User: The target is a histidine phosphatase family protein from a Gammaproteobacteria bacterium: MPTPRCTILFAYRRGAHTSGLRTAQSILRPHPRRPRRGRSAVRRITLVRHGHAAAHAEGGDFQRPLDGRGRREVAQTATAIRDRIGAPSLMLASSAVRTTQTATILRDRLSTPDTTLPLVFERSLYHADWSHLLEVLQASDDATPHLLLVGHNPGISELALRWSRHFPEYADFQGFGTAGWCSATFAAAATAAATADLSGLSVPIEAFFSPAPL

The starting binder is a nanobody: QVQLVESGGGLVQAGDSLRLSCAASGRTSTLVAVAWFRQAPGKEREFVAAILLHNGRTYYADSVRGRFTISKDNAKNTVNLRMNSLKSEDTAIYYCAATTIIPTEKISLPEDYQYWGQGTQVTVSS

The two are predicted to dock like this:
């Protein structure tokens, strides 16, 4: 695994902050893979590794909670996401305790009085490999302009590496430490029947990679 | 705030089909799941079906699996419950519920749902 030193935002194209898209209008008018009407020109994906966690927990690895350092790390990452990217329109997270706590802190800090961020926990994301993470992301409606996923190494870092390899300024990025994060934009699908290609076979429009909280 | 309104209830005979609709208004962009619950006279409220809105995944109580279908209708901005092969045991008030957060292992728990409709009566006669 390469050693990450990811500090540069490669932003030759900037997506507008799209957290204002009302997914409730999407919910009642579902945004399956549909005609392009009402869709963003780009789709943003933000990946976050959970914060630092206690070494042990009664009940095993799944139950390991964030520690004090981890809670502080995640708060820093929330601030960085808000300031550099903006809030997501949907959050997904592994249901392990440490990822649940990470997602809850992110949701609390990224929500506004006018917008409470939707959050879904998925047990299948617990230690998911990169290909399952991709499958879950691809299954989401392209009309979701900014999706944030909280997960675990090594899979979450491996997916990010498939994106970062397209950007020479991130050649030293080798994955995430705790509460590390990235955000990348992808071209929206060309037809209503297709979804954006998130695999990293195509170059993302822009991306930012941070192996640690900023 | 989110408001939910159910429609489509009524009196039918055993073996008939019926379609319930749930319309949501207000700040519905924050919702992640919509579910149907039902409450028969003298019984506790029970889970019927749910749909995750971002990917369309569906969940069903064992008692209705294979007979009921939950779906979202983009053209009408609704979440629907198609109930086939109705039995007298399906007689209940049917409630639409929605929420902004669901632990995946608990999509069937009424206490995890933040918003509720007033209910619509379904009566299945022999």
């Amino acid at each position: 695994m390469p050693t990450p030193r990811c500090t540069i935002l490669f932003a030759y194209r900037r997506g507008a902050h799209t957290s204002g898209l009302r997914t409730a209008q999407s919910i009642l008018r579902p945004h399956p893979r549909r005609p392009r009407r009402g869709r963003s020109a780009v789709r943003r994906i933000t990946l976050v590794r959970h914060g630092h966690a206690a070494a042990h927990a009664e009940g095993g690895d799944f139950q390991r909670p964030l520690d004090g350092r981890g809670r502080r790390e995640v708060a820093q990452t929330a601030t960085a996401i808000r300031d550099r990217i903006g809030a997501p329109s949907l959050m997904l997270a592994s249901s392990a305790v440490r990822t649940t706590q990470t997602a809850t802190i992110l949701r609390d800090r990224l929500s506004t009085p006018d917008t409470t961020l939707p959050l879904v926990f998925e047990r299948s994301l617990y230690h998911a490999d990169w290909s399952h993470l991709l499958e879950v992301l691809q299954a989401s409606d392209d009309a979701t302009p900014h999706l944030l996923l909280v997960g675990h190494n090594p899979g979450i870092s491996e997916l990010a590496l498939r994106w970062s390899r397209h950007f020479p300024e991130y050649a030293d990025f080798q994955g995430f430490g705790t509460a590390g994060w990235c955000s990348a934009t992808f071209a929206a699908a060309a037809t209503a029947a297709a979804t954006a290609d998130l695999s990293g076979l195509s170059v993302p429009i822009e991306a930012f990679f941070s192996p640690a909280p900023l | 705030q989110v408001q939910l309104v159910e429609s489509g209830g009524g009196l039918v005979q055993a073996g008939d089909s019926l379609r319930l609709s749930c319309a949501a208004s207000g700040r519905t962009s924050t919702l992640v799941a919509v579910a149907w619950f039902r409450q028969a006279p003298g019984k506790e409220r029970e889970f019927v079906a749910a749909i995750l809105l971002h990917n369309g995944r569906t969940y069903y109580a064992d008692s209705v699996r294979g007979r009921f279908t939950i779906s979202k209708d983009n053209a009408k901005n609704t979440v629907n419950l198609r109930m086939n092969s109705l039995k007298s045991e399906d007689t209940a008030i049917y409630y639409c519920a929605a929420t902004t957060i669901i632990p995946t292992e608990k999509i069937s728990l009424p206490e995890d749902y933040q918003y509720w409709g007033q209910g619509t009566q379904v009566t299945v006669s022999s």

How does it sit?

Model: Numbering each chain sequentially, CDR1's Arg27 forms a salt bridge with target Asp114, while Thr30 and Val32 touch target Thr116 and Pro118–Val120, respectively. CDR2's His54 lies against target Leu90, Leu92, Val120 and Ser140. In CDR3, Thr100 and Ile101 meet target Arg107 and the strand at Leu119, and Glu105 pairs with target Arg123. All structures and outcomes here are computed, not measured, and may be mistaken.

User: Does Val32→Arg leave binding intact?

Model: No, it is predicted to impair binding severely, and no reliable pose emerges. Val32 rests on target Pro118, Leu119 and Val120, a greasy patch that probably cannot accommodate a long, charged side chain.

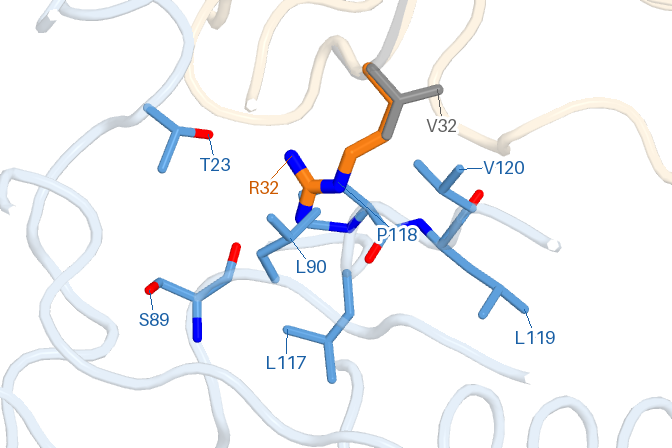
Val32→Arg overlaid on the earlier pose near target Pro118–Val120, with the old side chain gray, the new orange and target residues blue. In every panel, a dashed line is a polar contact in that particular model; some don't hold up in repeat predictions, and the text doesn't count them.

User: What happens to affinity when Thr30→Leu is introduced?

Model: Predicted affinity rises sharply, making this the running best. Leucine packs against target Thr115 instead of Thr116, and the binder shifts. Val32 leaves target Leu119, but Ile102 gains contact with target Val120 and a backbone hydrogen bond to Phe121, which Pro103 now touches. That closer CDR3 fit may explain the gain.

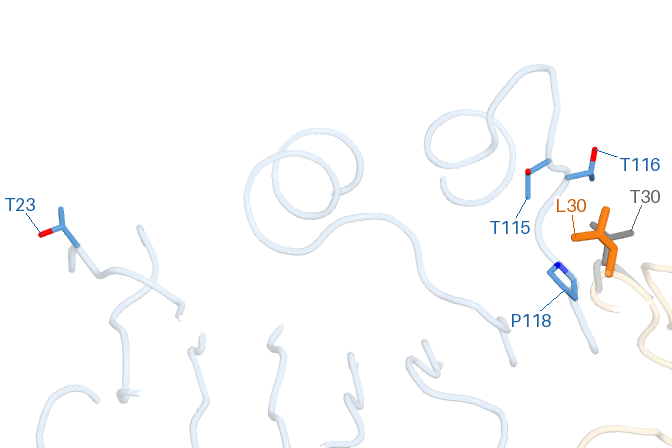
Thr30→Leu beside target Thr115, Thr116 and Pro118.

User: Does the Ser29→Asn/Leu53→Gly/Glu105→Val mutant lose affinity?

Model: Yes, heavily, by prediction, with no dependable pose. Ser29 only grazes the target and Leu53 has no lasting contact, whereas Glu105 hydrogen-bonds to target Ser95 and lies against Arg123. Valine cannot make that bond, though glycine might also loosen CDR2.

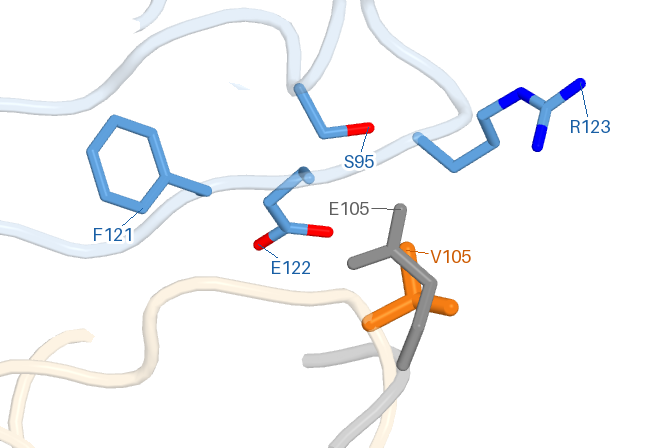
Glu105→Val overlaid on the earlier pose near target Ser95 and Arg123.

User: Is binding better after Thr100→Ala/Ile101→Ser/Thr104→Val, or not?

Model: Not better; it is modelled as about unchanged, so Thr30→Leu remains the running best. Side-chain hydrogen bonds to target Arg107 and Phe121 disappear, and Ser101 hardly reaches the target. However, positions 100 and 104 keep their backbone bonds to target Leu119 and Phe121, and Glu105 gains a bond to Arg123's backbone. Main-chain pairing seems to do much of the work.

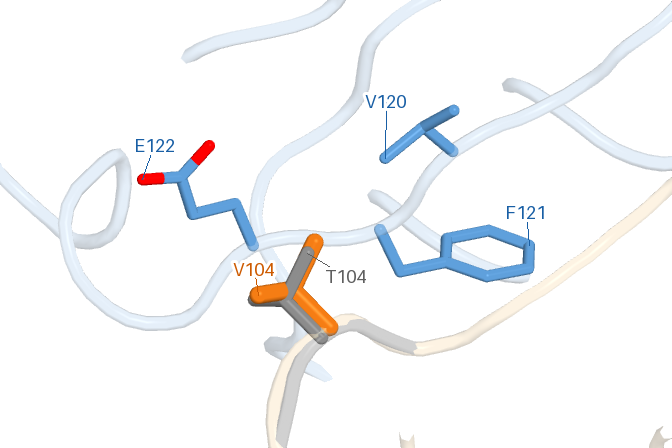
Thr104→Val by target Val120–Glu122, with the old binder overlaid on the new pose.

User: Does Val32→Ala/His54→Arg/Ile101→Val make this a better binder?

Model: No, a much worse one in the prediction, without a credible pose. Alanine offers target Pro118 and Val120 less surface, arginine brings charge to His54's place against target Leu90 and Leu92, and valine shortens position 101. Their effects cannot be separated.

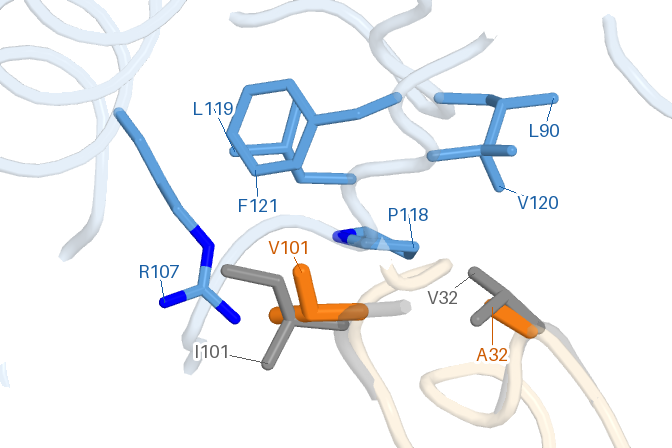
Ile101→Val and Val32→Ala overlaid on the earlier pose near target Arg107 and Pro118–Phe121.

User: Tell me whether Ile101→Leu/Ile102→Asn gains or loses affinity.

Model: It loses much of its predicted affinity and finds no settled pose. Ile102 covers target Val120 while its backbone bonds to Leu119 and Phe121. Polar asparagine plausibly suits that strand poorly, though Leu101 may contribute.

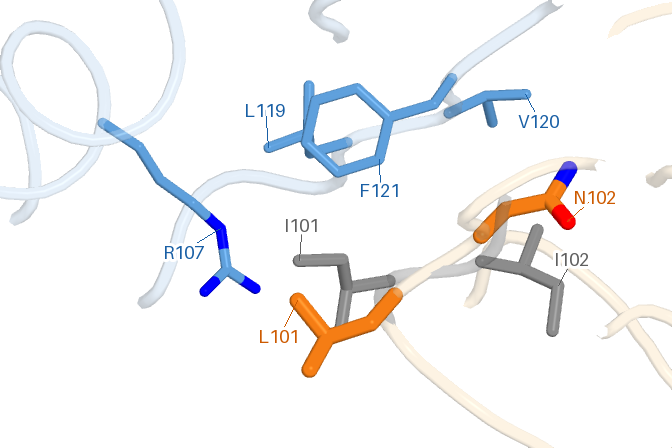
Ile101→Leu/Ile102→Asn overlaid on the earlier pose near target Leu119–Phe121.

User: Does Ile101→Val/Asp112→Ser leave binding intact?

Model: Yes, and it improves predicted binding, becoming the running best. Val101 keeps target Arg107 and Leu119 but loses Phe121, and binder position 112 makes no stable contact before or after. The pose shifts, but the contacts don't explain the gain.

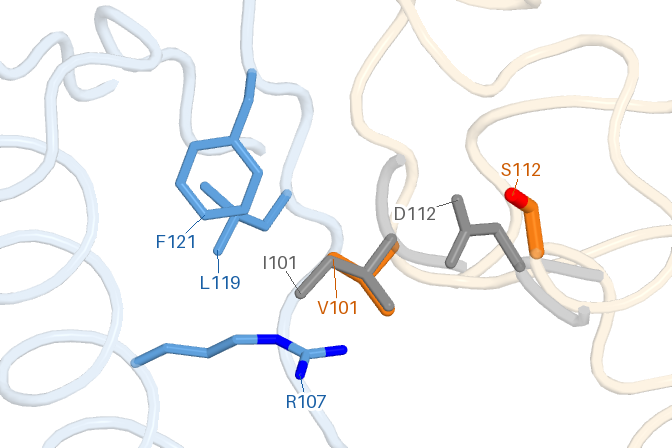
Ile101→Val/Asp112→Ser, with target Arg107, Leu119 and Phe121.

User: What happens to affinity with Leu30→Asn/Val101→Phe?

Model: Computed affinity holds about steady, and the running best stands. Asn30 trades target Thr115 for Pro118 and a hydrogen bond to Thr116's backbone. Phe101 trades target Arg107 for Phe121, while Thr100's backbone picks up Arg107. These exchanges may roughly cancel.

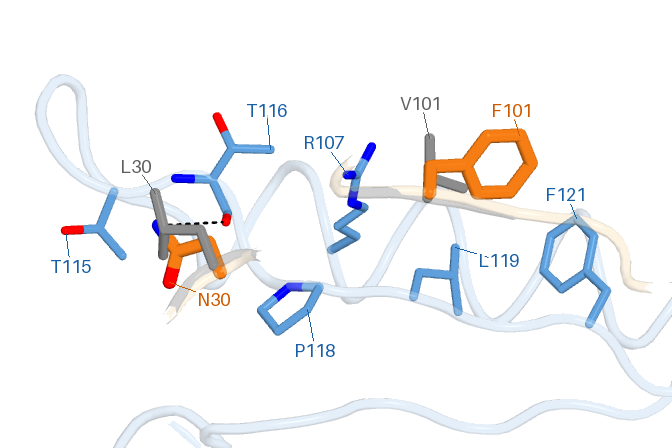
Leu30→Asn/Val101→Phe near target Thr116, Pro118, Leu119 and Phe121.

User: Does the Val101→Ile/Ile102→Arg mutant lose affinity?

Model: Yes, a large loss is predicted, and its placement is uncertain. Isoleucine at 101 is accommodated in earlier designs, so suspicion falls on Arg102, which would put a charge against nonpolar target Val120.

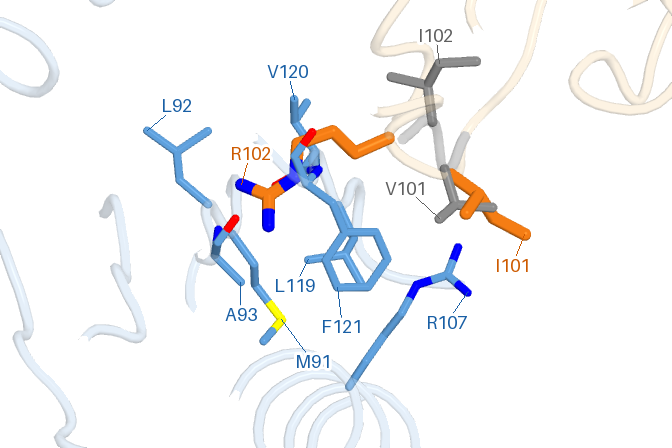
Val101→Ile/Ile102→Arg overlaid on the earlier pose near target Leu92 and Leu119–Phe121.

User: Is binding better after Arg57→Phe/Thr104→Leu, or not?

Model: Not. It's predicted to be worse, in a different pose. Binder Arg57's salt bridge and Thr104's hydrogen bond to target Glu122 both vanish. Phe57 only brushes target Arg13 and Ala139, while Leu104 packs against Val120 and Glu122, retaining its backbone bond to Phe121. Leaving that acid without either polar partner is a likely cost.

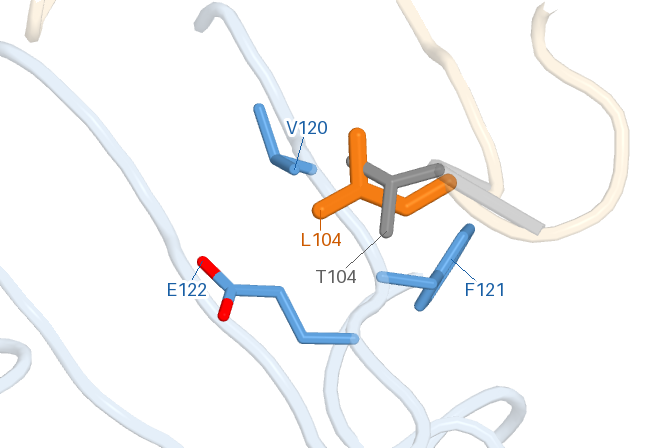
Thr104→Leu by target Val120–Glu122, with the old binder overlaid on the new pose.

User: Does Val101→Met/Ile102→Tyr make this a better binder?

Model: No, it is modelled as far worse, with no trustworthy pose. Tyrosine may be too bulky over target Val120, and methionine may fit less neatly against Arg107 and Leu119. Both also lack the beta-branching that favors strand geometry.

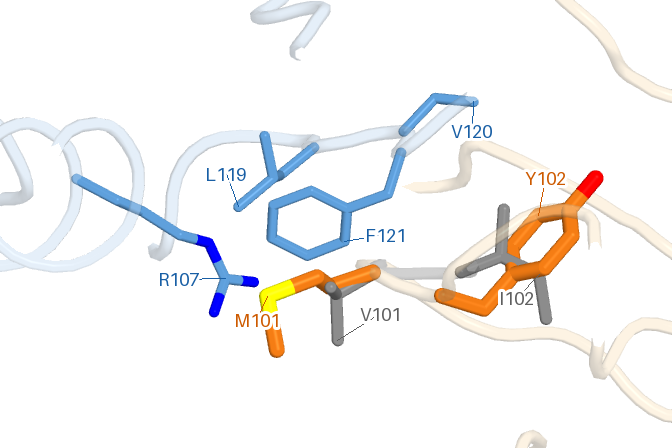
Val101→Met/Ile102→Tyr overlaid on the earlier pose near target Arg107 and Leu119–Phe121.

User: Tell me whether Gly56→Thr gains or loses affinity.

Model: Neither; predicted affinity is essentially unchanged, and the swap is not kept. The pose shifts, but neither residue holds a contact with the target, suggesting that this CDR2 position has room to spare.

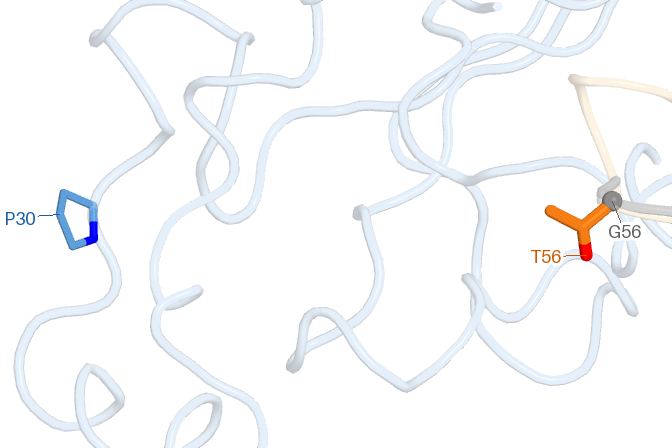
Gly56→Thr, shown with target Pro30.

User: Does Arg57→Pro/Thr100→Arg leave binding intact?

Model: No, predicted binding is badly impaired. Proline removes the salt bridge to target Glu122. Arg100 keeps the backbone bond to target Leu119 but loses threonine's bond to Arg107, which Val101 also stops touching. Repulsion between the two arginines could add to the cost.

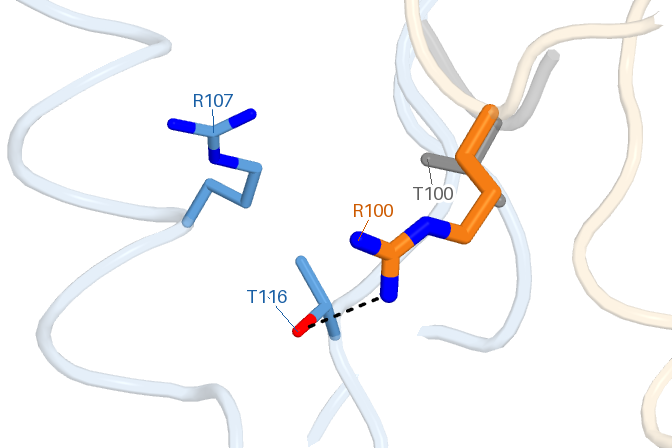
Thr100→Arg near target Arg107 and Thr116.

User: What happens to affinity when Thr100→Ile is introduced?

Model: Modelled affinity stays about level, leaving the running best in place. Positions 100 and 101 again lose target Arg107, but Ile100 keeps the Leu119 backbone bond and adds packing against target Thr116. Threonine's hydroxyl appears dispensable.

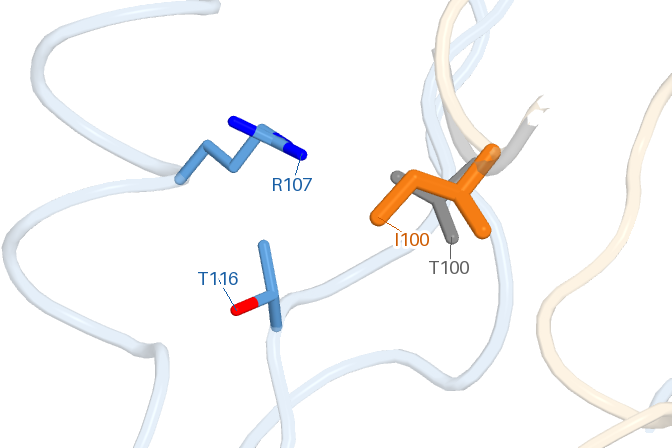
Thr100→Ile near target Arg107 and Thr116.

User: Does the Val32→Ile/Thr100→Gln/Ile102→Phe mutant lose affinity?

Model: Yes, the expected loss is large. Ile32 trades target Pro118 for Leu90, Gln100 lacks the Arg107 bond, and Phe102 no longer packs on target Val120. Thr104 also loses its bond to target Glu122. The backbone bonds at 100 and 102 survive, so they seem insufficient without a good side-chain fit.

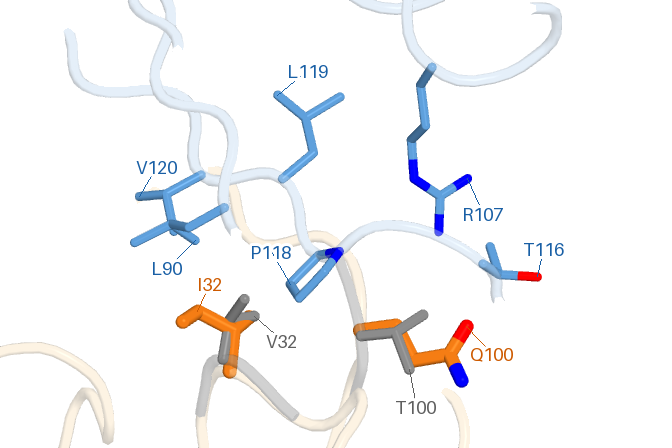
Val32→Ile and Thr100→Gln near target Leu90, Arg107, Pro118 and Val120.

User: Is binding better after Val101→Pro, or not?

Model: Not. It's far worse in the prediction. Proline touches target Leu119 and Phe121 instead of Arg107 and Leu119, but its rigid ring probably distorts CDR3. Thr100 loses its Arg107 bond and its main-chain pairing with Leu119, and Thr104 loses its Glu122 bond. A substitute Thr100 bond to Leu119 and a salt bridge from binder Lys72 to target Asp141 don't compensate.

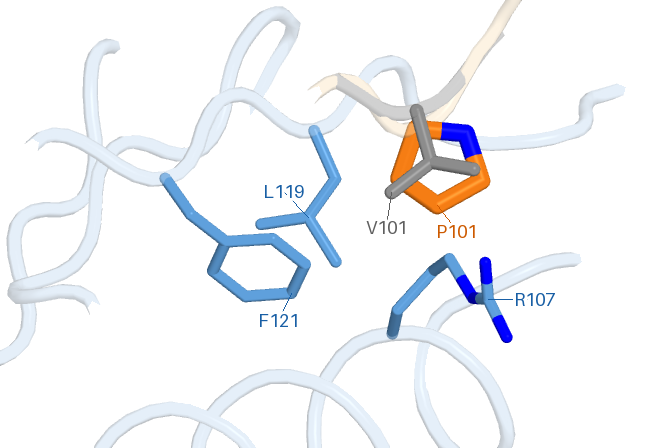
Val101→Pro by target Arg107, Leu119 and Phe121, with the old binder overlaid on the new pose.

User: Does Leu30→Thr/Val101→Ile/Pro103→Asp make this a better binder?

Model: Yes, the prediction improves, giving a new running best in a different pose. Thr30 only skims target Thr115, Thr116 and Pro118, Ile101 regains target Phe121, and Asp103 packs against Phe121 as proline does. Removing proline might relax the loop, but no swap is isolated.

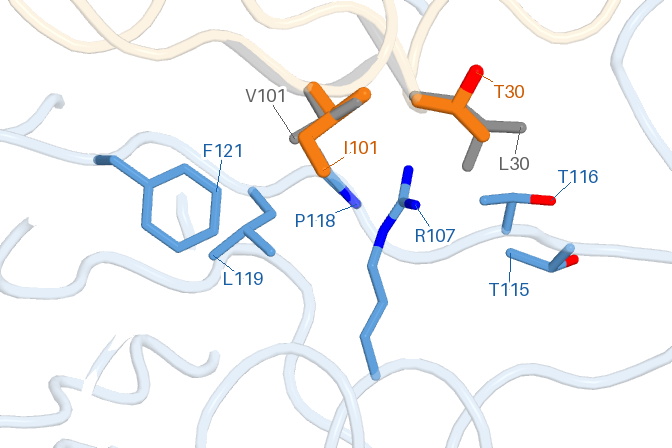
Val101→Ile and Leu30→Thr near target Thr115, Leu119 and Phe121, with the old binder overlaid on the new pose.

User: Which design is best overall?

Model: That last mutant, which has a confidently modelled interface and is predicted to bind far better than the start: QVQLVESGGGLVQAGDSLRLSCAASGRTSTLVAVAWFRQAPGKEREFVAAILLHNGRTYYADSVRGRFTISKDNAKNTVNLRMNSLKSEDTAIYYCAATTIIDTEKISLPESYQYWGQGTQVTVSS

Positions 30 and 101 have reverted, leaving only Pro103→Asp/Asp112→Ser.

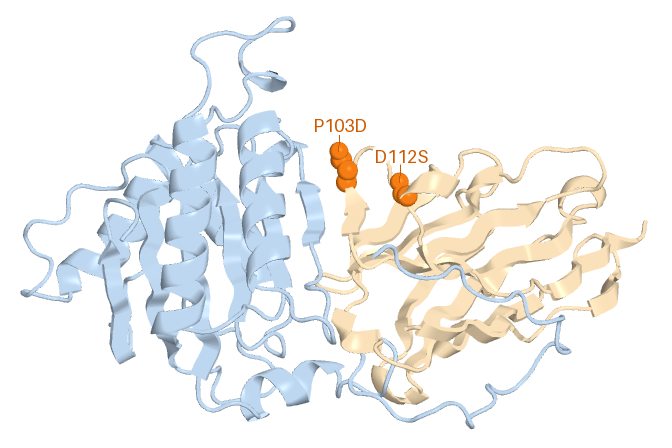
The final complex, target pale blue and binder pale orange, with side chains that differ from the start as orange spheres.

User: What does this target want from a binder?

Model: The predictions favor a CDR3 whose backbone, at 100, 102 and 104, pairs with target Leu119 and Phe121. They favor compact hydrophobic side chains over target Val120: valine at 32 and isoleucine at 102. Every mutant replacing Ile102 fares far worse, though each carries other swaps. Position 101 suits isoleucine or valine but tolerates some variety, as do 30 and 100.

Around that core, the best model places binder His54 against target Leu90 and Leu92, Arg27 with target Asp114, Arg57 and Thr104 with target Glu122, and Glu105 with target Arg123. The predictions argue against arginine at 32 and proline at 101 and, less directly, against polar or aromatic residues at 102, positive charge at 100, and stripping target Glu122 of its partners.